# Refining a minibinder against a bacterial ferritin

The target was a ferritin from Desulfuromonas sp., a member of a protein family known for storing iron.

Target sequence: MNSNDAVQQAIYDSLLTEKDAMDFYRTAALYVKNPDARRMFELLAKEEREHAEWFHRICNRIDLDEFLRLIDSGPSPDSSWLSRLDSIPDLENGELEVMKVAMRQEKDLEKELQRIADATEDPDVRQIYEANIASTHRHFEMISQEYNRLKELLSL

The starting design was an 88-residue minibinder: RDIPLPPERQAFLDRVEDKFAEMVGNIEAAANTLDVFVKRFVKAGPGGEDILHNLLRFMQRTFGPDFEAVIDRLPPELRADAREVLAR

This is the structural model for those sequences.
């Protein structure tokens, strides 16, 4: 009973984290000048929305109407993902710095998702976390590849 | 009365305006998005006040009566900044 409540709290927190990631990538897509990077961030935002939907399906703390309102509420002022951009003084030219923030956040998220998956006994819940872990790892690799490509183009 | 912007800054503003246009009728999303963008992105660099001015004028035209409600949901300091920029 208490462990089931702890699992449900973790699922709800994971849902909120995926929504924050979605908002971060939607914001990043507006800022980047490079069309390939912008398209990558738009894809990542769409995938983070899908991840939030996966968590919603197994979350008993938020109904469909509440979920749709959350997804459509815009970025949280307290988003830890977005707050990492506060230290980038020239966002117009900070494409590489945005990608570095994104890579760090994806890596930290993968670690947290793995910790929750390892603590979860319910196979249906674990399956959702494992799918998200695989996707989060792929996100890191995609961003890393674009970062290296853009860095070489700018002779950095 | 939009302030002329360099082409790349105008392209950025165009994308931001398209995003806000999607939020017409959603005062909460518009206020939250405006808070984040102004605080973290528009005010961070040179020319940010010109972008903010044009964005607020766009929102005033596009949100109509809802625009004041969006501004009222902003934190007090940002609300004051937004009104000062509009008054110019």

The site on ferritin combined helix and loop. One helix displayed Asp23, Arg26, Thr27, Leu30 and Tyr31, with Lys33 and Arg38 close by. The stretch from Asp72 to Pro77 offered exposed backbone, and beyond it lay hydrophobic Leu82, Leu85 and Leu91 and acidic Asp86 and Glu92. The binder approached with its first two helices and the loop between them.

All structures and effects on binding described here were computed, not measured. Each mutant was compared with the baseline, the best design up to that point. Replacements always refer to binder residues.

## Arg9 to Ala, Thr33 to Phe, Arg40 to Phe

With Arg9 changed to Ala and both Thr33 and Arg40 to Phe, the mutant scored far below the starting design. It could not be placed reliably on ferritin. Arg9 had formed a salt bridge with target Glu92, and Arg40 with target Asp86, while Thr33 had only grazed the target loop. Removing positive charge opposite an acidic surface was a plausible cause, though no single replacement could be blamed.

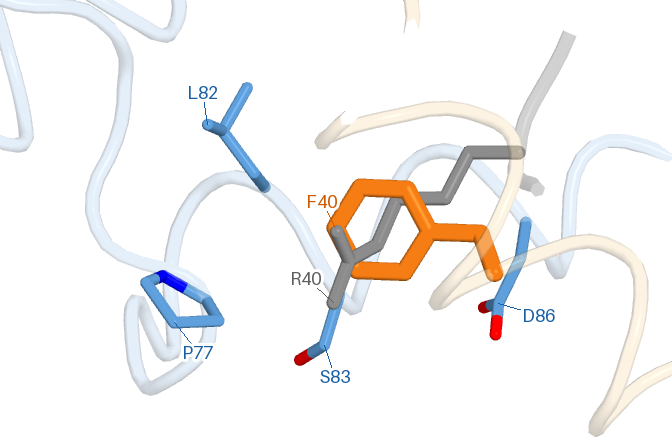
Arg40 to Phe near target Leu82 and Asp86, with the old side chain in gray, the new one in orange and target residues in blue. The close-ups each come from a single predicted structure, whose polar contacts are dashed; some don't hold up in repeat predictions, and the text doesn't count them.

## Val36 to Tyr, Phe41 to Leu

Replacing Val36 with Tyr and Phe41 with Leu gave a mutant that scored above the starting design and became the baseline. In helix 2, Val36 had rested on target Pro75, whereas Tyr reached target Thr27 and hydrogen-bonded to target Tyr31. Phe41 had covered those same residues and target Leu91, but Leu merely brushed Leu91. The new ring seemed to take over space the old one vacated. The gain came even though binder Arg40 lost its salt bridge.

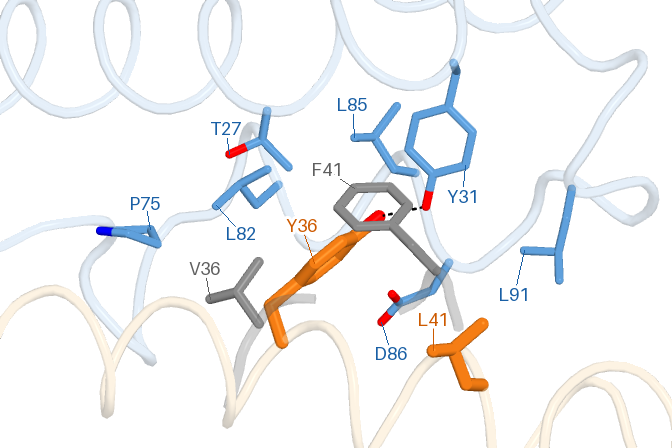
Val36 to Tyr and Phe41 to Leu, with target Thr27, Tyr31, Pro75 and Leu91.

## Thr33 to Tyr, Asp35 to Arg

Thr33 to Tyr with Asp35 to Arg scored above the baseline, and both were carried forward. Where Thr33 had made slight contact, Tyr lay against target Gly74 and Pro75, whose compact shapes suit a flat ring. Asp35 had lacked a steady partner, but the longer Arg hydrogen-bonded to the backbone of target Pro75 and leaned on Pro77. Binder Lys39 also gained a salt bridge to target Asp86, while binder Tyr36 lost its hydrogen bond. Fuller coverage of the loop probably helped.

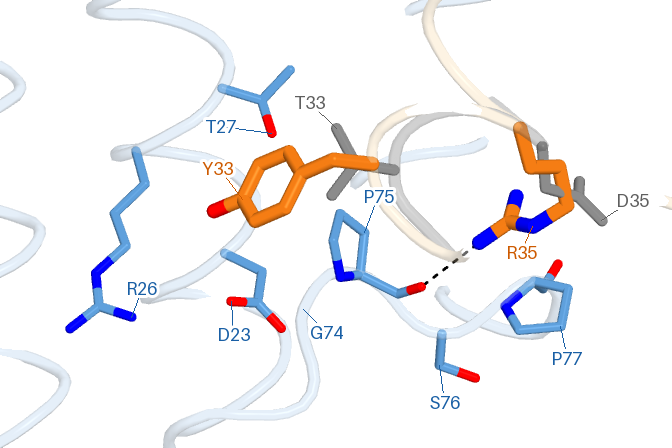
Thr33 to Tyr and Asp35 to Arg beside target Gly74, Pro75 and Pro77.

## Phe12 to Met, Asn26 to Glu, Ala29 to Ser

The mutant combining Phe12 to Met, Asn26 to Glu and Ala29 to Ser scored below the baseline. Phe12, in helix 1, had spanned target Leu30 and Tyr31, but Met kept only Tyr31. In the binder's loop, Asn26 had hydrogen-bonded to the backbone of target Asp72, a contact that Glu did not keep. Ser29 picked up a bond to that backbone, apparently without making up for the losses.

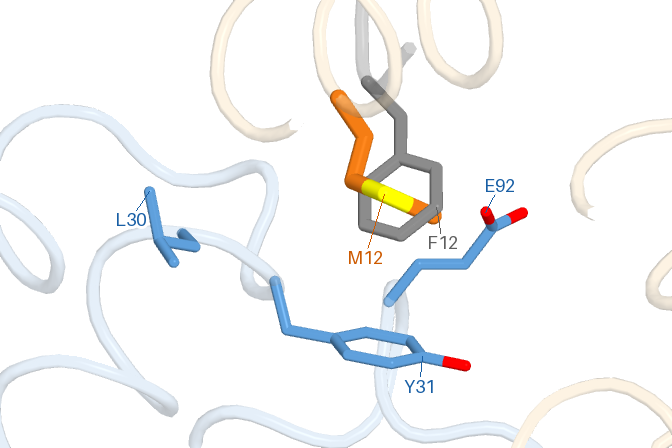
Phe12 to Met near target Leu30 and Tyr31.

## Lys19 to Leu, Ala80 to Asp

Lys19 to Leu and Ala80 to Asp left the design scoring level with the baseline, which was retained. Lys19, in helix 1, had touched target Leu30 while sitting near the like-charged target Arg26. Leu removed that repulsion, and binder Glu22 paired with Arg26, but Leu itself hardly reached the target. Binder Lys39 also lost its salt bridge, so gains and losses may have cancelled. Position 80, in helix 5, made no steady contact either way.

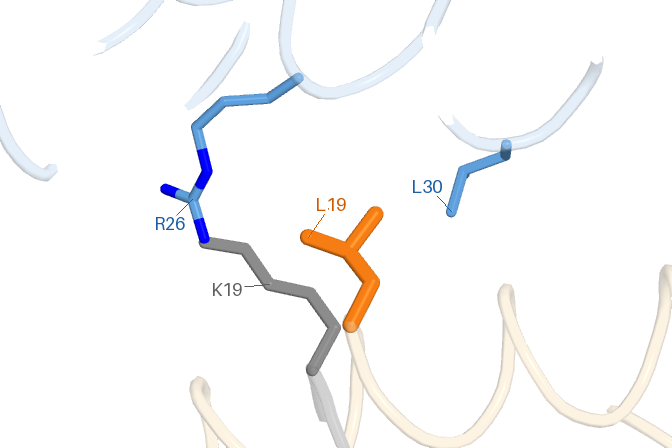
Lys19 to Leu opposite target Arg26 and Leu30.

## Glu8 to Val, Lys39 to Asp

Changing Glu8 to Val and Lys39 to Asp sent the mutant far below the baseline, with no dependable model of the complex. Glu8 had paired with target Lys33, and Lys39 with target Asp86. Val cannot form a salt bridge, and Asp would face another negative charge. The charge reversal was the likelier culprit, although it was not tested alone.

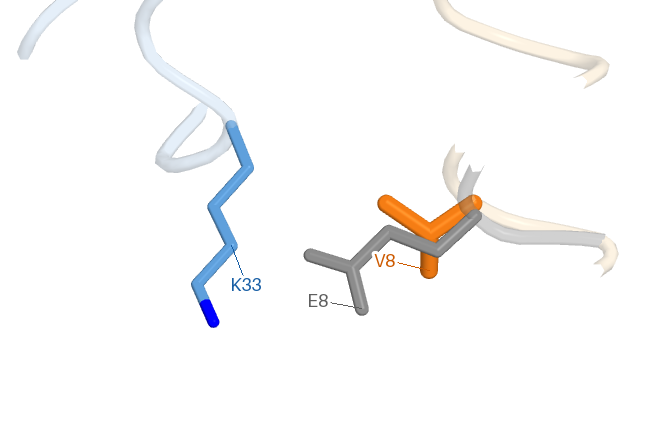
Glu8 to Val near target Lys33, with the mutant overlaid on the earlier design's pose.

## Asn32 to Leu, Tyr33 to Ile, Tyr36 to Trp

A mutant carrying Asn32 to Leu, Tyr33 to Ile and Tyr36 to Trp scored far below the baseline. No convincing binding arrangement emerged. Leu could not reproduce the hydrogen bond from Asn32 to the backbone of target Ser73, and Ile lacked the flat face that Tyr33 had laid on the loop. Trp may also have been too bulky for the space among target Thr27, Tyr31 and Leu82.

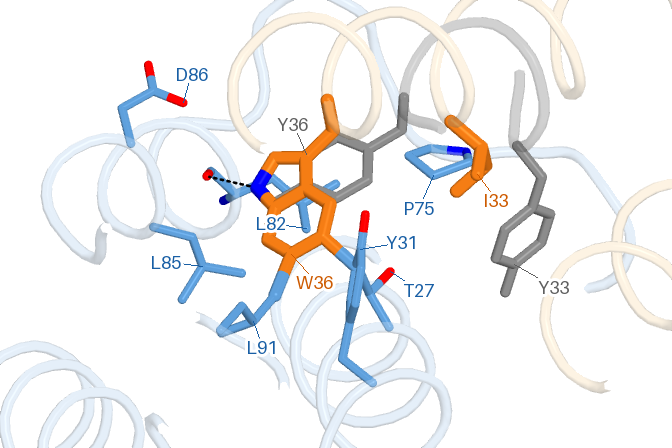
Tyr36 to Trp and Tyr33 to Ile, with target Thr27, Tyr31, Pro75 and Leu82.

## Lys19 to Leu, Lys39 to Arg, Ala80 to Asp

Together, Lys19 to Leu, Lys39 to Arg and Ala80 to Asp scored about the same as the baseline and were not adopted. Arg39 preserved the salt bridge to target Asp86, Leu19 rested on target Leu30, and Asp80 again had no steady partner. Binder Tyr36, Phe37 and Arg40 all lost their packing against target Tyr31, perhaps offsetting the relief of repulsion at position 19.

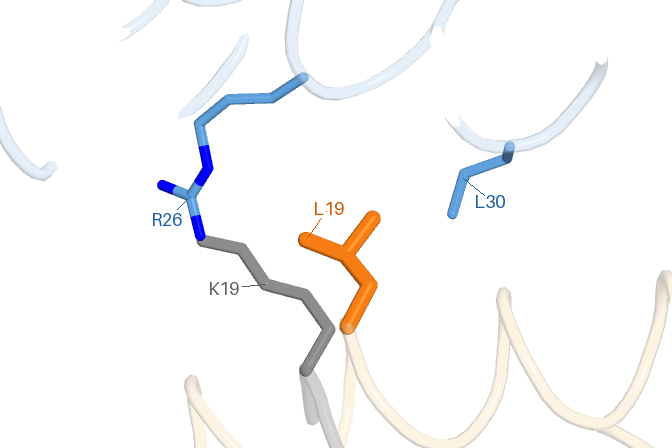
Lys19 to Leu beside target Arg26 and Leu30.

## Phe12 to Tyr, Phe37 to Tyr

Turning both Phe12 and Phe37 into Tyr produced a score on a par with the baseline, so neither was kept. Both original rings had pressed against target Leu30 and Tyr31. Tyr12 did likewise, while Tyr37 only skimmed target Thr27 and Leu30. The added hydroxyl groups seemed tolerated but found no hydrogen-bond partner on ferritin.

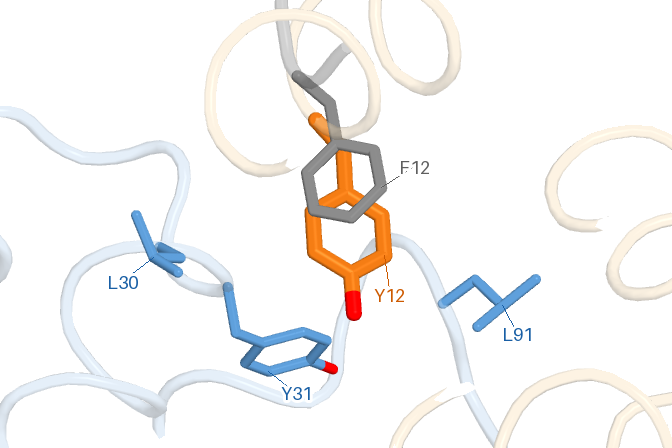
Phe12 to Tyr against target Leu30 and Tyr31.

## Arg15 to Pro, Val16 to Ser

With Arg15 replaced by Pro and Val16 by Ser, the design scored far below the baseline. Arg15 had hydrogen-bonded to the backbone of target Leu30 and lain along target Arg38 despite their like charges, while Val16 had lightly touched Leu30. Neither new residue held a steady contact, and binder Glu8 lost its salt bridge. Proline lacks the backbone NH that a helix needs, so it may also have distorted helix 1.

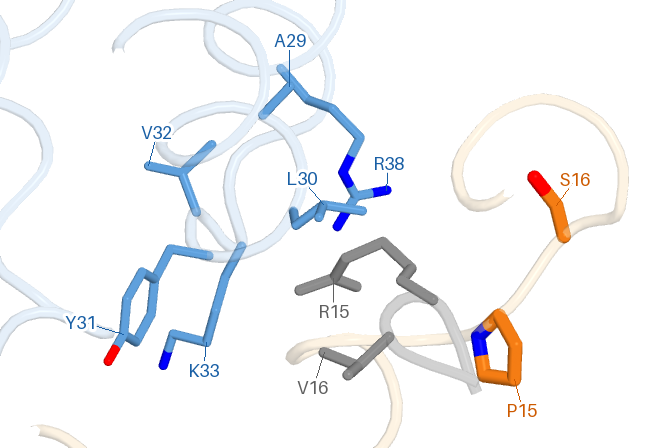
Arg15 to Pro and Val16 to Ser near target Leu30 and Arg38.

## Ala29 to Val, Tyr36 to Ser

Ala29 to Val paired with Tyr36 to Ser scored below the baseline. Tyr36 had reached target Thr27, Tyr31 and Leu82, but little Ser scarcely met Tyr31, probably leaving that space underfilled. Val29 still sat against target Ser73, as Ala had, yet binder Asn26, Glu28 and Asn32 each lost contact with part of the neighboring loop. Either replacement could have contributed.

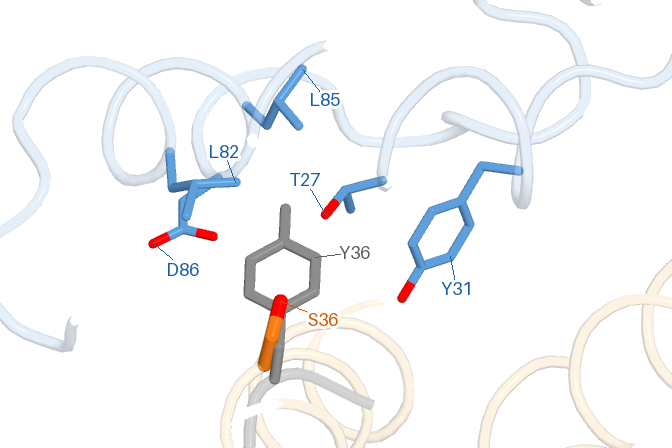
Tyr36 to Ser among target Thr27, Tyr31 and Leu82.

## Lys19 to Phe, Tyr36 to Phe, Lys39 to Arg

The combination of Lys19 to Phe, Tyr36 to Phe and Lys39 to Arg scored above the baseline and took its place. Phe19 lay against target Arg26 as well as Leu30, putting a ring where a like charge had been. Phe36 kept the contacts of Tyr and added target Leu85, while Arg39 maintained the bridge to target Asp86. Binder Tyr33 also gained a hydrogen bond to target Asp23. Since Leu19 had brought no gain, the ring's broader face may have mattered, but the replacements shared the credit.

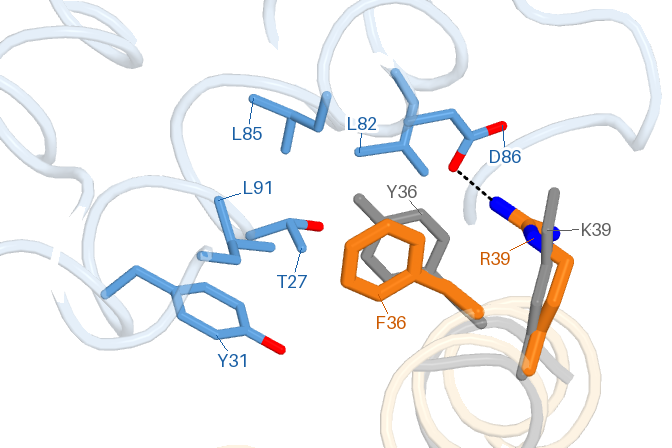
Tyr36 to Phe and Lys39 to Arg, with target Tyr31, Leu82, Leu85 and Asp86.

## Phe12 to Gln, Glu28 to Asp

Replacing Phe12 with Gln and Glu28 with Asp dropped the score far below the new baseline. Gln hydrogen-bonded to the backbone of target Tyr31 but gave up the ring's packing on Leu30 and Tyr31, and binder Arg15 and Val16 also came away from Leu30. Asp28, shorter than Glu, only just reached target Ser73. A polar bond appeared to be a poor exchange for hydrophobic cover.

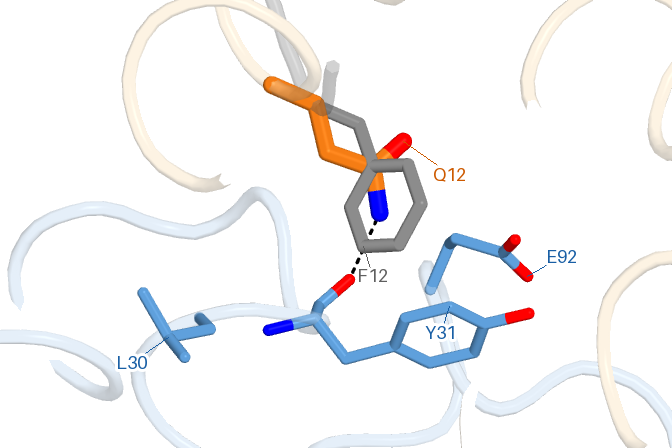
Phe12 to Gln near target Leu30 and Tyr31.

## Asn32 to His, Arg35 to Phe

The mutant with Asn32 to His and Arg35 to Phe scored below the baseline. His reproduced the loop contacts of Asn, including the hydrogen bond. Phe35 stayed on target Pro77 but could not bond to the Pro75 backbone as Arg had. Binder Phe36 also shifted toward the loop and away from target Thr27, Tyr31 and Leu85, which may have added to the cost.

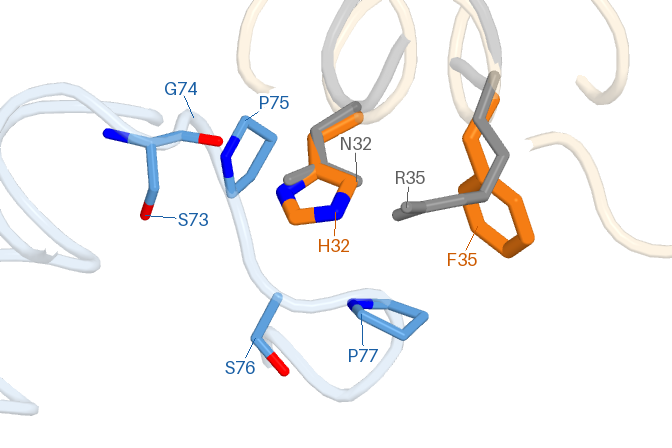
Asn32 to His and Arg35 to Phe along the target loop from Ser73 to Pro77.

## Glu28 to Ala, Asn32 to Met

Glu28 to Ala together with Asn32 to Met came in below the baseline. Ala retained little of Glu's contact with target Ser73. Met extended its packing to target Pro77 but lost the hydrogen bond to the Ser73 backbone, and binder Arg35 lost its bond to the loop too. Extra nonpolar contact seemingly did not compensate for those polar anchors.

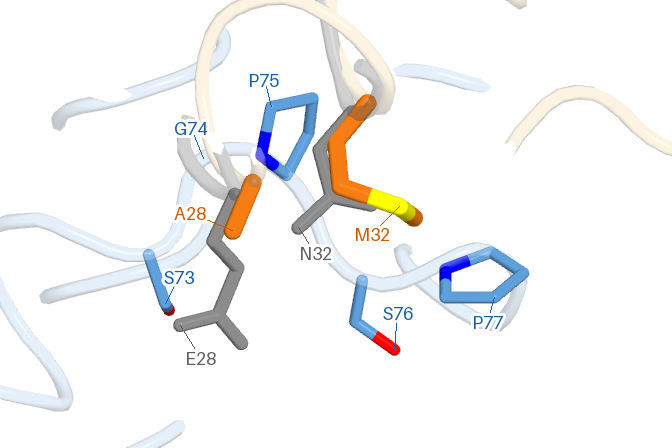
Asn32 to Met and Glu28 to Ala beside target Ser73, Pro75 and Pro77.

## Glu8 to Ile, Phe36 to Arg, Arg40 to Glu

Changing Glu8 to Ile, Phe36 to Arg and Arg40 to Glu gave a score far below the baseline. The position of the binder became uncertain. Ile could not pair with target Lys33, and Arg36 would bring charge into a largely hydrophobic patch. Arg40 had by now been hydrogen-bonding to the backbone of target Leu85 and Ile88, whereas Glu could not donate such bonds and would sit near acidic Asp86.

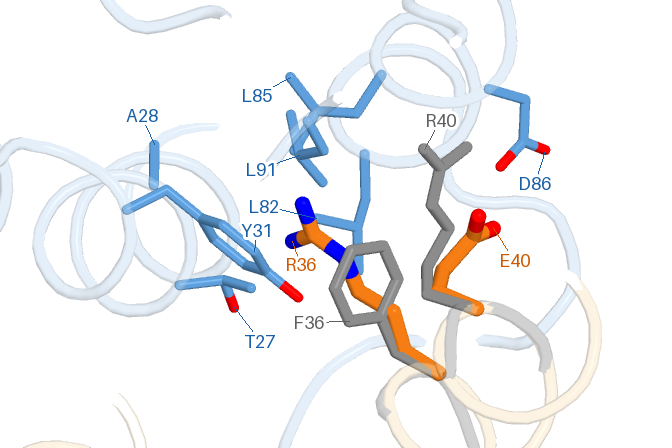
Phe36 to Arg and Arg40 to Glu near target Tyr31, Leu85 and Asp86, with the mutant overlaid on the earlier design's pose.

## Glu8 to Ser, Phe36 to Tyr

Glu8 to Ser with Phe36 to Tyr scored roughly even with the baseline, which stayed in place. Ser8 gave up the salt bridge to target Lys33 and touched target Glu92 instead. Tyr36 kept packing on target Thr27, Leu82 and Leu85 and hydrogen-bonded to Tyr31. This suggested that either ring suited position 36 and that the Glu8 bridge was dispensable.

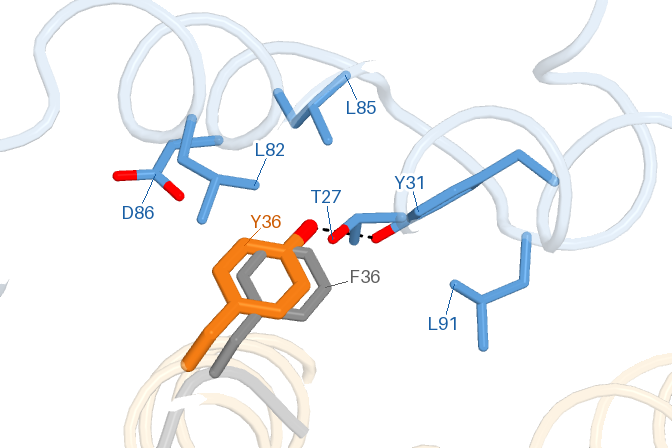
Phe36 to Tyr among target Thr27, Tyr31, Leu82 and Leu85.

## The resulting design

The best design carried Lys19 to Phe, Thr33 to Tyr, Asp35 to Arg, Val36 to Phe, Lys39 to Arg and Phe41 to Leu. It scored far above the starting design, with a confidently predicted interface.

Final sequence: RDIPLPPERQAFLDRVEDFFAEMVGNIEAAANYLRFFVRRLVKAGPGGEDILHNLLRFMQRTFGPDFEAVIDRLPPELRADAREVLAR

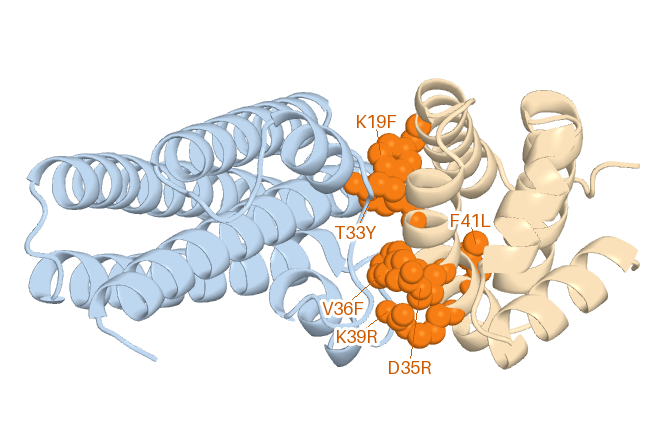
The whole final complex, with the target in pale blue, the binder in pale orange and side chains that differ from the start as orange spheres.

## What this ferritin site wants from a binder

The predictions favored aromatic cover around target Leu30 and Tyr31: Phe or Tyr at binder positions 12 and 36, supported by Phe37, with Phe19 against target Arg26 and Leu30. Along the target loop they favored Tyr33 lying on Gly74 and Pro75, with binder Asn26, Asn32 and Arg35 hydrogen-bonding to exposed backbone and Glu28 reaching target Ser73. Near target Asp86 they favored Lys or Arg at binder position 39 and Arg at 40. The best design also kept binder Arg9 opposite target Glu92 and Arg15 bonded to the Leu30 backbone.

The modelled results argued against acidic residues at 39 or 40, proline within helix 1, nonaromatic residues at 12, and tiny, charged or oversized side chains at 36. They also disfavored trading the loop's hydrogen bonds for nonpolar contact. Because replacements were always tested in groups, these preferences remain inferences about predicted binding.